User: The target is an AlpA family phage regulatory protein from Mesorhizobium: MTLIPLDKLPSKGINYSRNYIDKLIKDDRFPKPVFLSPRRRAFIEADIDAWVQARVDQPDLHRPPPQEPKEPKRVDHDEVAA
The starting antibody Fv, numbered sequentially along each chain (H: heavy, L: light, target residues unprefixed), is: VH: EVQLQQSGAELVKPGASVKLSCTASGFKSNWYFDHWVKQRPEQGLEWIGRILQYTGSTKYDPKFQGKATITADTSSNTAYLQLSSLTSEDTAVYYCAREHPILYWGQGTTLTVSS VL: DIVLTQSQKFMSTSVGDRVSVTCKASQNIEDELAWYQQKPGQSPKALIYSATSRRSGVPDRFTGSGSGTDFTLTISNVQSEDLAEYFCQQNEETPYTFGGGTKLEIK

Co-folded model of the target and the binder:
């Protein structure tokens, strides 16, 4: 069993922010981590590979390019105009 | 080729239980949600719930809590929908659909609950 | 629960026409909206995902537009094989929900 820390996920082609990964984990849309200590987590490589394989197995559908689409954007003009 | 094959039509009596199945083929991984959807002509499409094949984790629409139980056999890439305490309101077509990342639908299973 | 409203239950059109099917969400769902086609006697088939992205193999005459709460599926140059019911579906949050459907009839 090989463990992959969060900062090594880019070697698997996964370039999501920590906050986005946490959202995906909460929604059951990303492998749950194992905790090496209370503040240190890693992922089982087999779980990450299975997750990645599911993406490569869908040739007629693709997710949008990686972008942190769910973070709120600042809307200064609209909020002030009230 | 990717396929979702559902079990055959069922005719059952009120009060009984039934277990419907959906087998996926053409996939190399089990990291997929399998969804169950109920369709009636006047009520349209209703999402029942989903199971993550890889972990067995489920979520349900609260309206189907206690009515529906979704399970999976990961080794056969099969999802199941069990419906309990059947009434005439359970008469419908039931679809399984695999999220990848959009839904690929099975052919549907007709359930008729009749005395 | 997020309610999706398709205000037109039935629409009638002719081959070659342009028709628009609308879907309104009860709250902001960003772009988490898909469109499905269900032909008579068949299971639903995906057309559009993420509000605007066409599934591979879907003809260019199908386009999705909108974000937030107001979404539209536009069918240009309608063909006889487009006779179907069209459903929107949101996957922003569980329980996932569907619109009531719009039946398209071809004269």
């Amino acid at each position: 069993m090989t463990l992959i820390p969060l900062d090594k996920l880019p070697s698997k082609g996964i370039n999501y922010s920590r906050n986005y990964i946490d959202k995906l984990i909460k929604d059951d849309r990303f492998p749950k981590p194992v905790f090496l200590s209370p503040r240190r987590r890693a992922f089982i490589e087999a779980d990450i590979d299975a997750w990645v394989q599911a993406r490569v197995d869908q040739p007629d559908l693709h997710r949008p390019p990686p972008q942190e689409p769910k973070e709120p954007k600042r809307v200064d003009h609209d909020e002030v105009a009230a | 080729e990717v396929q979702l094959q559902q079990s055959g039509a069922e005719l059952v009596k009120p009060g009984a239980s039934v277990k419907l199945s959906c087998t996926a083929s053409g996939f190399k991984s089990n990291w997929y949600f399998d969804h169950w959807v109920k369709q009636r002509p006047e009520q349209g499409l209703e999402w029942i719930g989903r199971i993550l094949q890889y972990t067995g984790s489920t979520k349900y629409d609260p309206k189907f809590q206690g009515k529906a139980t979704i399970t999976a056999d990961t080794s056969s890439n099969t999802a199941y929908l069990q419906l309990s305490s059947l009434t005439s309101e359970d008469t419908a077509v039931y679809y399984c659909a695999r999220e990848h990342p959009i839904l690929y639908w099975g052919q549907g299973t007709t359930l008729t609950v009749s005395s | 629960d997020i309610v999706l409203t398709q205000s037109q239950k039935f629409m009638s059109t002719s081959v070659g026409d342009r028709v628009s099917v609308t879907c309104k969400a009860s709250q902001n769902i960003e772009d988490e909206l898909a469109w499905y086609q269900q032909k008579p006697g068949q299971s639903p088939k995906a057309l559009i995902y993420s509000a605007t992205s066409r599934r591979s193999g879907v003809p260019d005459r199908f386009t999705g537009s909108g974000s937030g709460t107001d979404f539209t599926l536009t069918i240009s140059n309608v063909q006889s094989e487009d006779l179907a019911e069209y459903f929107c579906q949101q996957n922003e949050e569980t329980p996932y929900t569907f619109g009531g459907g719009t039946k398209l009839e071809i004269k």

Advisor: None of these binders has been made or tested; all structures and binding effects are predictions.

User: Does H:F33W/H:R50Y/L:Y49S reduce affinity for the target?

Advisor: No, predicted affinity seems steady, so the starting design remains the reference. H:W33 in CDR-H1 and H:Y50 in CDR-H2 add hydrogen bonds to D28. The bond to D27's backbone and framework L:Y49's contacts with L61 and H62 disappear, perhaps cancelling the gains.

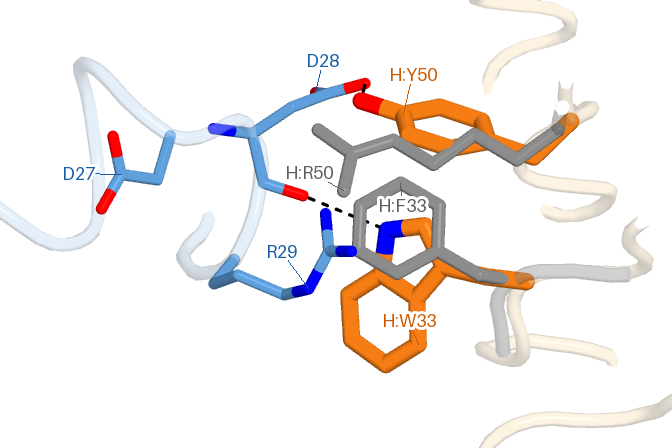
H:F33W and H:R50Y beside D27, D28 and R29, with old side chains gray, new ones orange and target residues blue. Here and below, any dashes link polar atoms that lie close in one sampled model; the text follows the consensus of the predictions, so the two can differ.

User: Does H:R50L/H:I102Y/L:R55H weaken or strengthen the association?

Advisor: It weakens it in the model. Leucine drops H:R50's bond to D27, histidine loses the CDR-L2 salt bridge to D60, and H:Y102 in CDR-H3 only grazes L61.

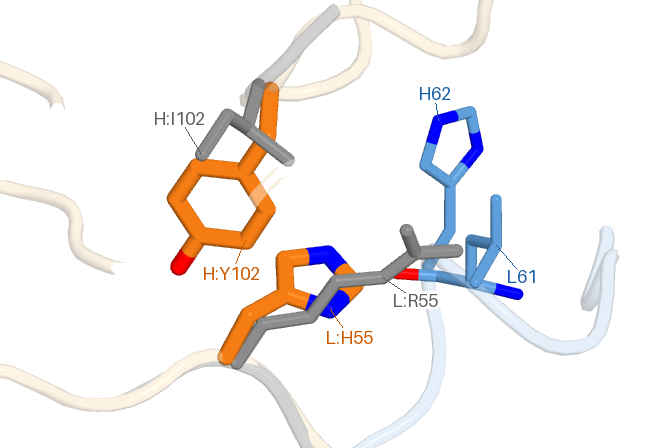
H:I102Y and L:R55H near L61 and H62, with the old binder overlaid on the new pose.

User: After H:F33H/H:L52N/H:P101A, how well does it bind?

Advisor: Probably better, by prediction, and this mutant becomes the reference. H:H33 and CDR-H2's H:N52 both hydrogen-bond to D28, whose carboxylate suits polar donors. That may outweigh the packing against Q58 and L61 lost with the proline.

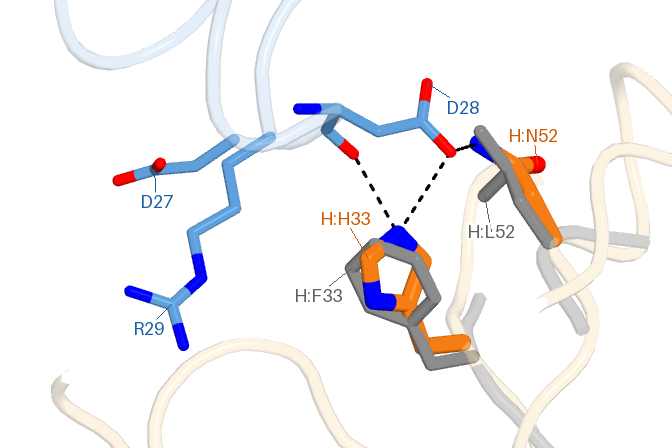
H:F33H and H:L52N beside D27, D28 and R29.

User: How would H:S29G/H:S57I change the interaction?

Advisor: It is predicted to strengthen it, giving a new reference. Glycine in CDR-H1 gives up bonds to A50 and D57, but the binder resettles, with H:I57 resting against D28 and H:R50 bonding to D27's backbone. Either change could be responsible.

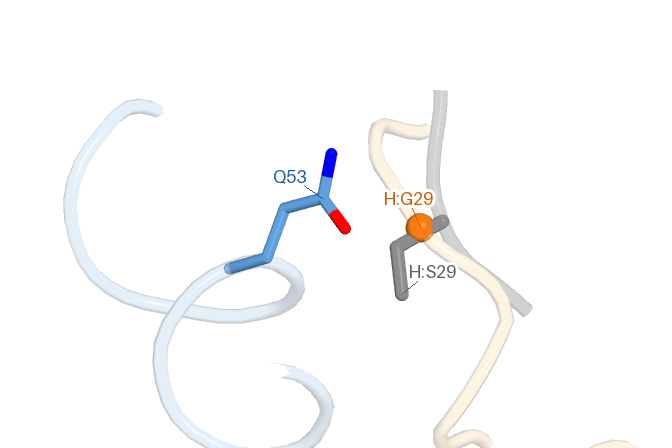
H:S29G near Q53, with the old binder overlaid on the new pose.

User: Good or bad for binding: H:Y32H/L:R55K?

Advisor: Neither, in the model, so the reference stands. Histidine loses the tyrosine's hydrogen bonds to A54 and Q58 but still lies against A54, suggesting those bonds are dispensable. L:K55 merely brushes D60.

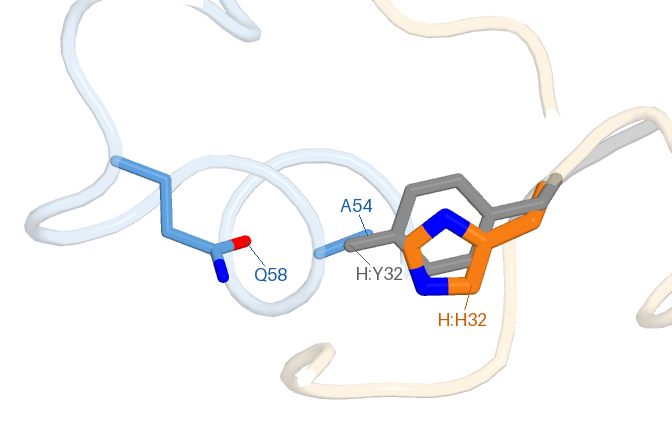
H:Y32H beside A54 and Q58.

User: Does H:Y54R/H:Y104W/L:Y49F reduce affinity?

Advisor: Yes, predicted affinity falls sharply. In CDR-H2, H:R54 replaces a hydrogen bond to D47 with a salt bridge, but H:W104 loses CDR-H3 contact with L61 and the binder moves. L:F49 stays marginal. The new charge pair does not save the combination.

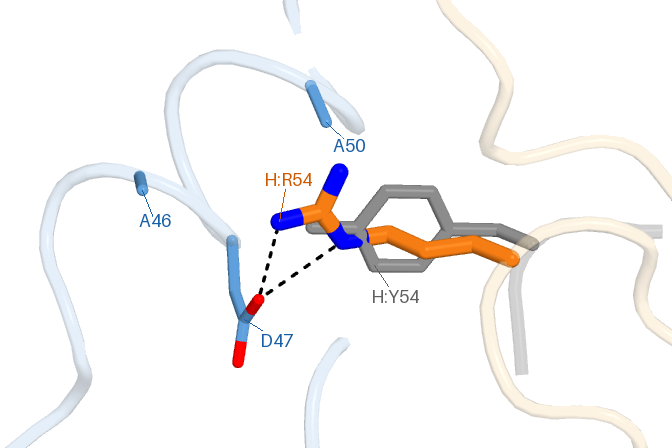
H:Y54R beside A46, D47 and A50.

User: Does H:W31I/H:Y104R/L:N91D weaken or strengthen the association?

Advisor: It greatly weakens the predicted association, leaving no reliable placement. In the reference, CDR-H1's H:W31 nestles among F30, P31, W51 and their neighbours, a surface isoleucine is probably too small to cover. The other changes disturb residues contacting L61 and R29, so they may contribute.

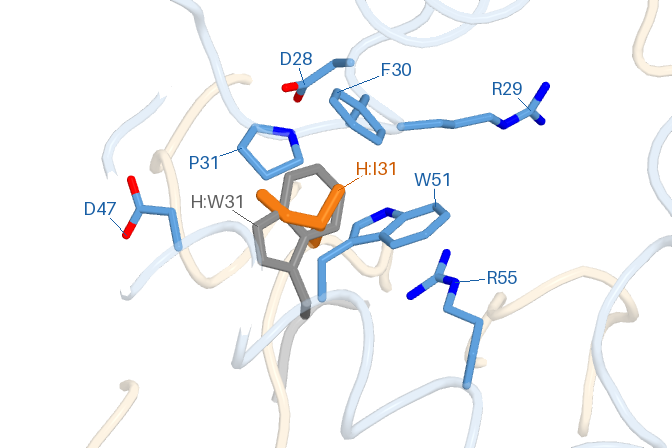
H:W31I among R29, F30, P31 and W51.

User: After H:G29L/H:E99W, how well does it bind?

Advisor: Much less well, the model suggests. Tryptophan in CDR-H3 reaches target R55 and Q58 but sacrifices the salt bridge to R29, while H:L29 finds no lasting partner. The added bulk may be what repositions the binder.

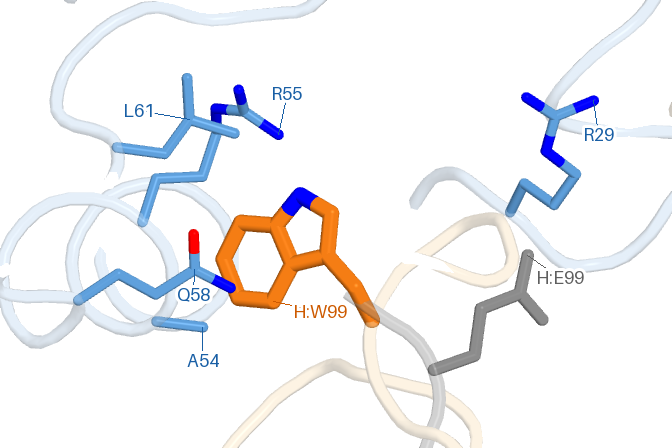
H:E99W near R29, R55 and Q58.

User: How would H:F27M/L:E92A change the interaction?

Advisor: It is expected to weaken it. CDR-H1 loses the phenylalanine's contact with L61, and CDR-L3 loses the glutamate's contact with K73. Neither replacement engages the target.

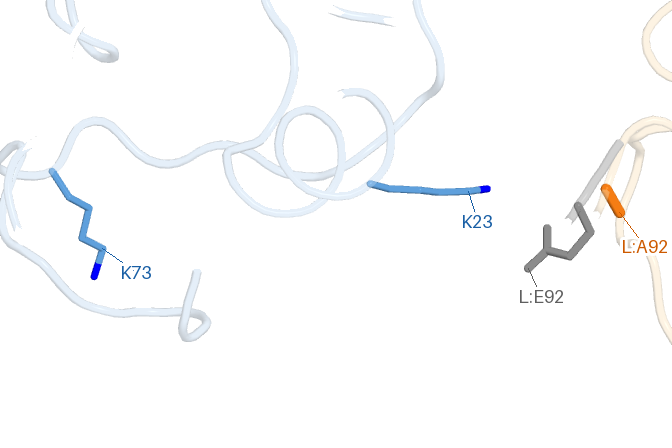
L:E92A near K23 and K73.

User: Good or bad for binding: H:Y54F/H:I57R?

Advisor: Bad, by prediction. Phenylalanine still lies against D47 and A50 but lacks the hydroxyl that bonds to D47. H:R57 pairs with D28 yet approaches K32, where repulsion may offset that gain.

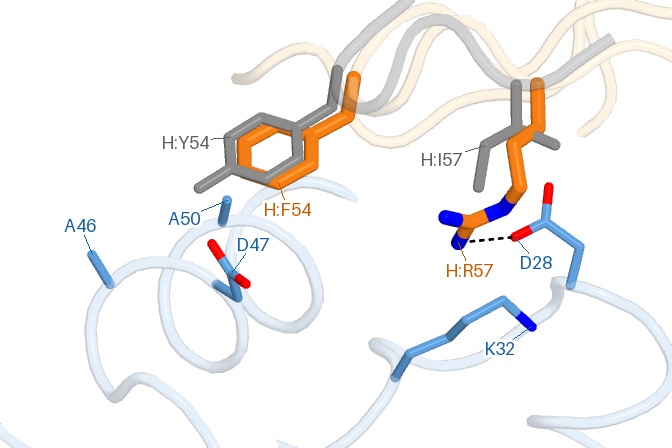
H:Y54F and H:I57R among D28, K32, D47 and A50.

User: Does H:N52K/H:Y54R/L:E92D reduce affinity?

Advisor: Yes, computed affinity drops steeply, and the binding position is too uncertain to read new contacts. Two long, positive side chains enter CDR-H2, where the reference faces D28 and D47, while L:D92 shortens the residue beside K73. Opposite charges alone seem insufficient.

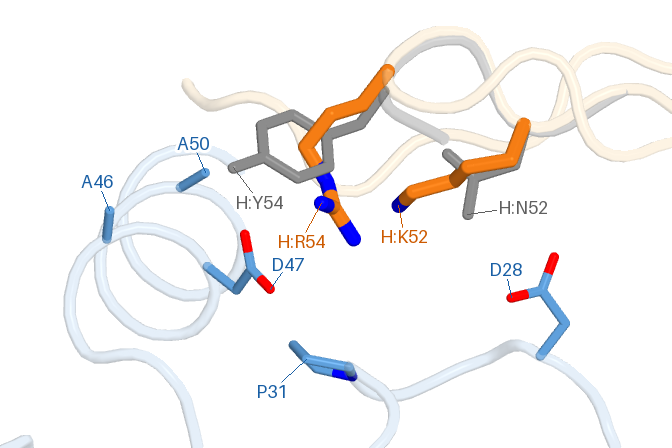
H:N52K and H:Y54R near D28 and D47, with the mutant overlaid on the earlier pose.

User: Does H:Y32H/H:H33F/H:I102M weaken or strengthen the association?

Advisor: It strengthens it in the model and becomes the reference. The restored H:F33 leans on R29, and as the binder adjusts, H:N52 and H:T55 take over hydrogen bonding to D28. H:H32 keeps its A54 contact and H:M102 makes none that lasts. The rearrangement may explain the gain, but no change is isolated.

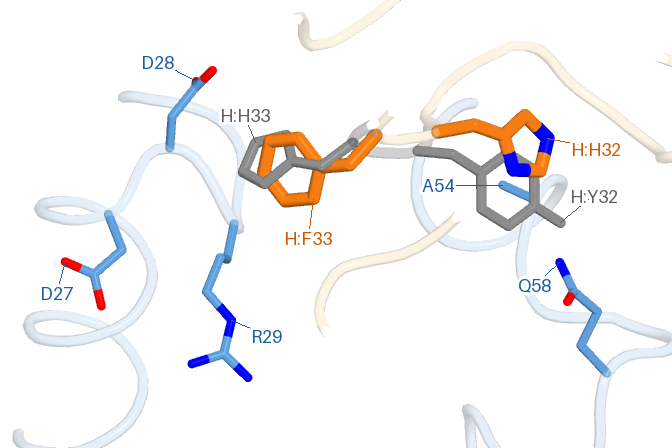
H:H33F and H:Y32H near D28, R29, A54 and Q58.

User: After H:N30T/L:D31N, how well does it bind?

Advisor: About as well, by prediction, so neither change is kept. H:N30 was only skimming A50. CDR-L1 loses its salt bridge to R63, but L:Y49 now touches that arginine, possibly compensating.

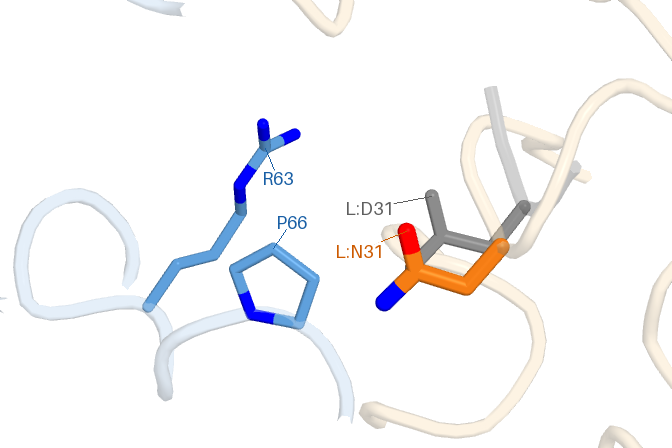
L:D31N near R63 and P66.

User: How would L:R55K/L:N91S/L:Y96F change the interaction?

Advisor: The model suggests it wouldn't, and the reference stays. Lysine keeps the positive charge against D60, and the two CDR-L3 positions make no persistent contact before or after.

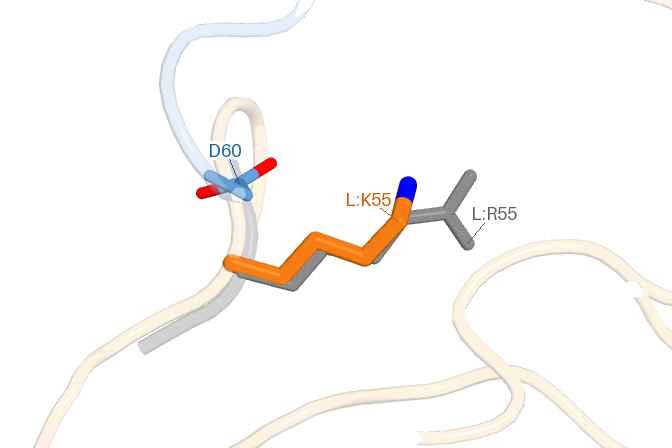
L:R55K beside D60.

User: Good or bad for binding: H:N52G/H:L103Y/L:S56N?

Advisor: Very bad, in the prediction. Glycine removes H:N52's bonds to D28, and H:T55 lets go too. H:Y103 gains a bond to D60, while L:N56 keeps only its backbone bond there and L:Y49 loses its own. The dismantled D28 network is a plausible cause.

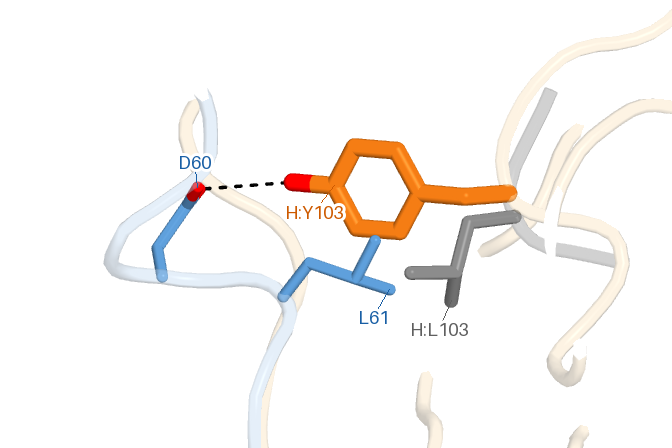
H:L103Y beside D60 and L61.

User: Does H:K28G/H:N52Q/H:H100F reduce affinity?

Advisor: Yes, predicted affinity decreases greatly. Glycine removes CDR-H1's salt bridge to D57, and H:F100 touches R29 without histidine's hydrogen bond. Glutamine, just one carbon longer than asparagine, hardly meets D28, and H:T55 and H:I57 lose their packing there.

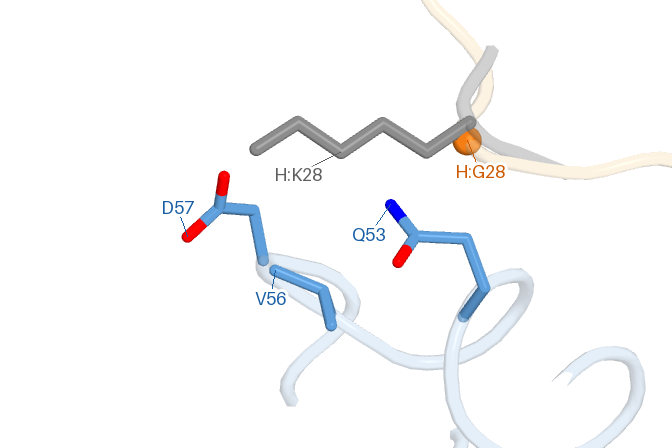
H:K28G near Q53, V56 and D57.

User: Which design is best overall?

Advisor: The reference carrying H:S29G/H:Y32H/H:L52N/H:S57I/H:P101A/H:I102M is predicted to bind far better than the start, with a confidently modelled interface. Its sequence is: VH: EVQLQQSGAELVKPGASVKLSCTASGFKGNWHFDHWVKQRPEQGLEWIGRINQYTGITKYDPKFQGKATITADTSSNTAYLQLSSLTSEDTAVYYCAREHAMLYWGQGTTLTVSS VL: DIVLTQSQKFMSTSVGDRVSVTCKASQNIEDELAWYQQKPGQSPKALIYSATSRRSGVPDRFTGSGSGTDFTLTISNVQSEDLAEYFCQQNEETPYTFGGGTKLEIK

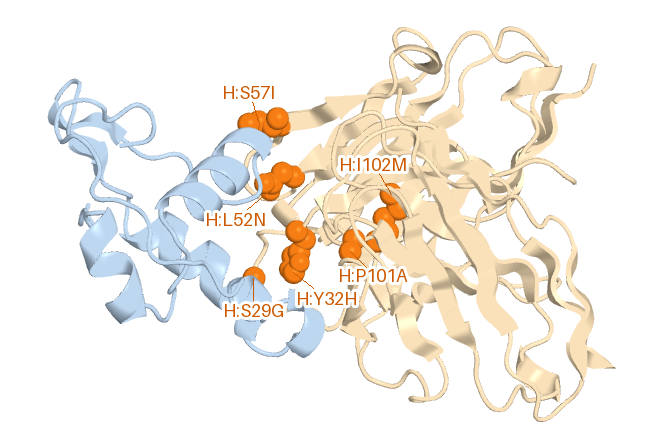
The final complex, target pale blue and binder pale orange, with side chains that differ from the start as orange spheres.

User: What does this target want from a binder?

Advisor: The predictions favor tryptophan at H:31 against F30, P31 and W51, and tyrosine at H:54 bonding to D47. Around D28 they favor compact, neutral hydrogen-bonding groups, H:N52 and H:T55, with H:I57 alongside. H:F33 and H:H100 meet R29, H:R50 bonds to D27's backbone, and H:K28 pairs with D57.

On the neighbouring surface, H:E99 and H:Y104 bond to Q58, H:L103 covers L61, and L:Y49 and L:S56 bond to D60. Light-chain glutamates at L:30, L:32 and L:92 complement K23. H:30, L:31, L:91 and L:96 appear tolerant of conservative changes.

The predictions argue against shrinking H:W31, replacing H:N52 or H:Y54, adding bulk at H:29 and H:99, or adding positive charge to CDR-H2 just because it faces acidic residues. Every mutant combines changes, so these single-position preferences remain inferences.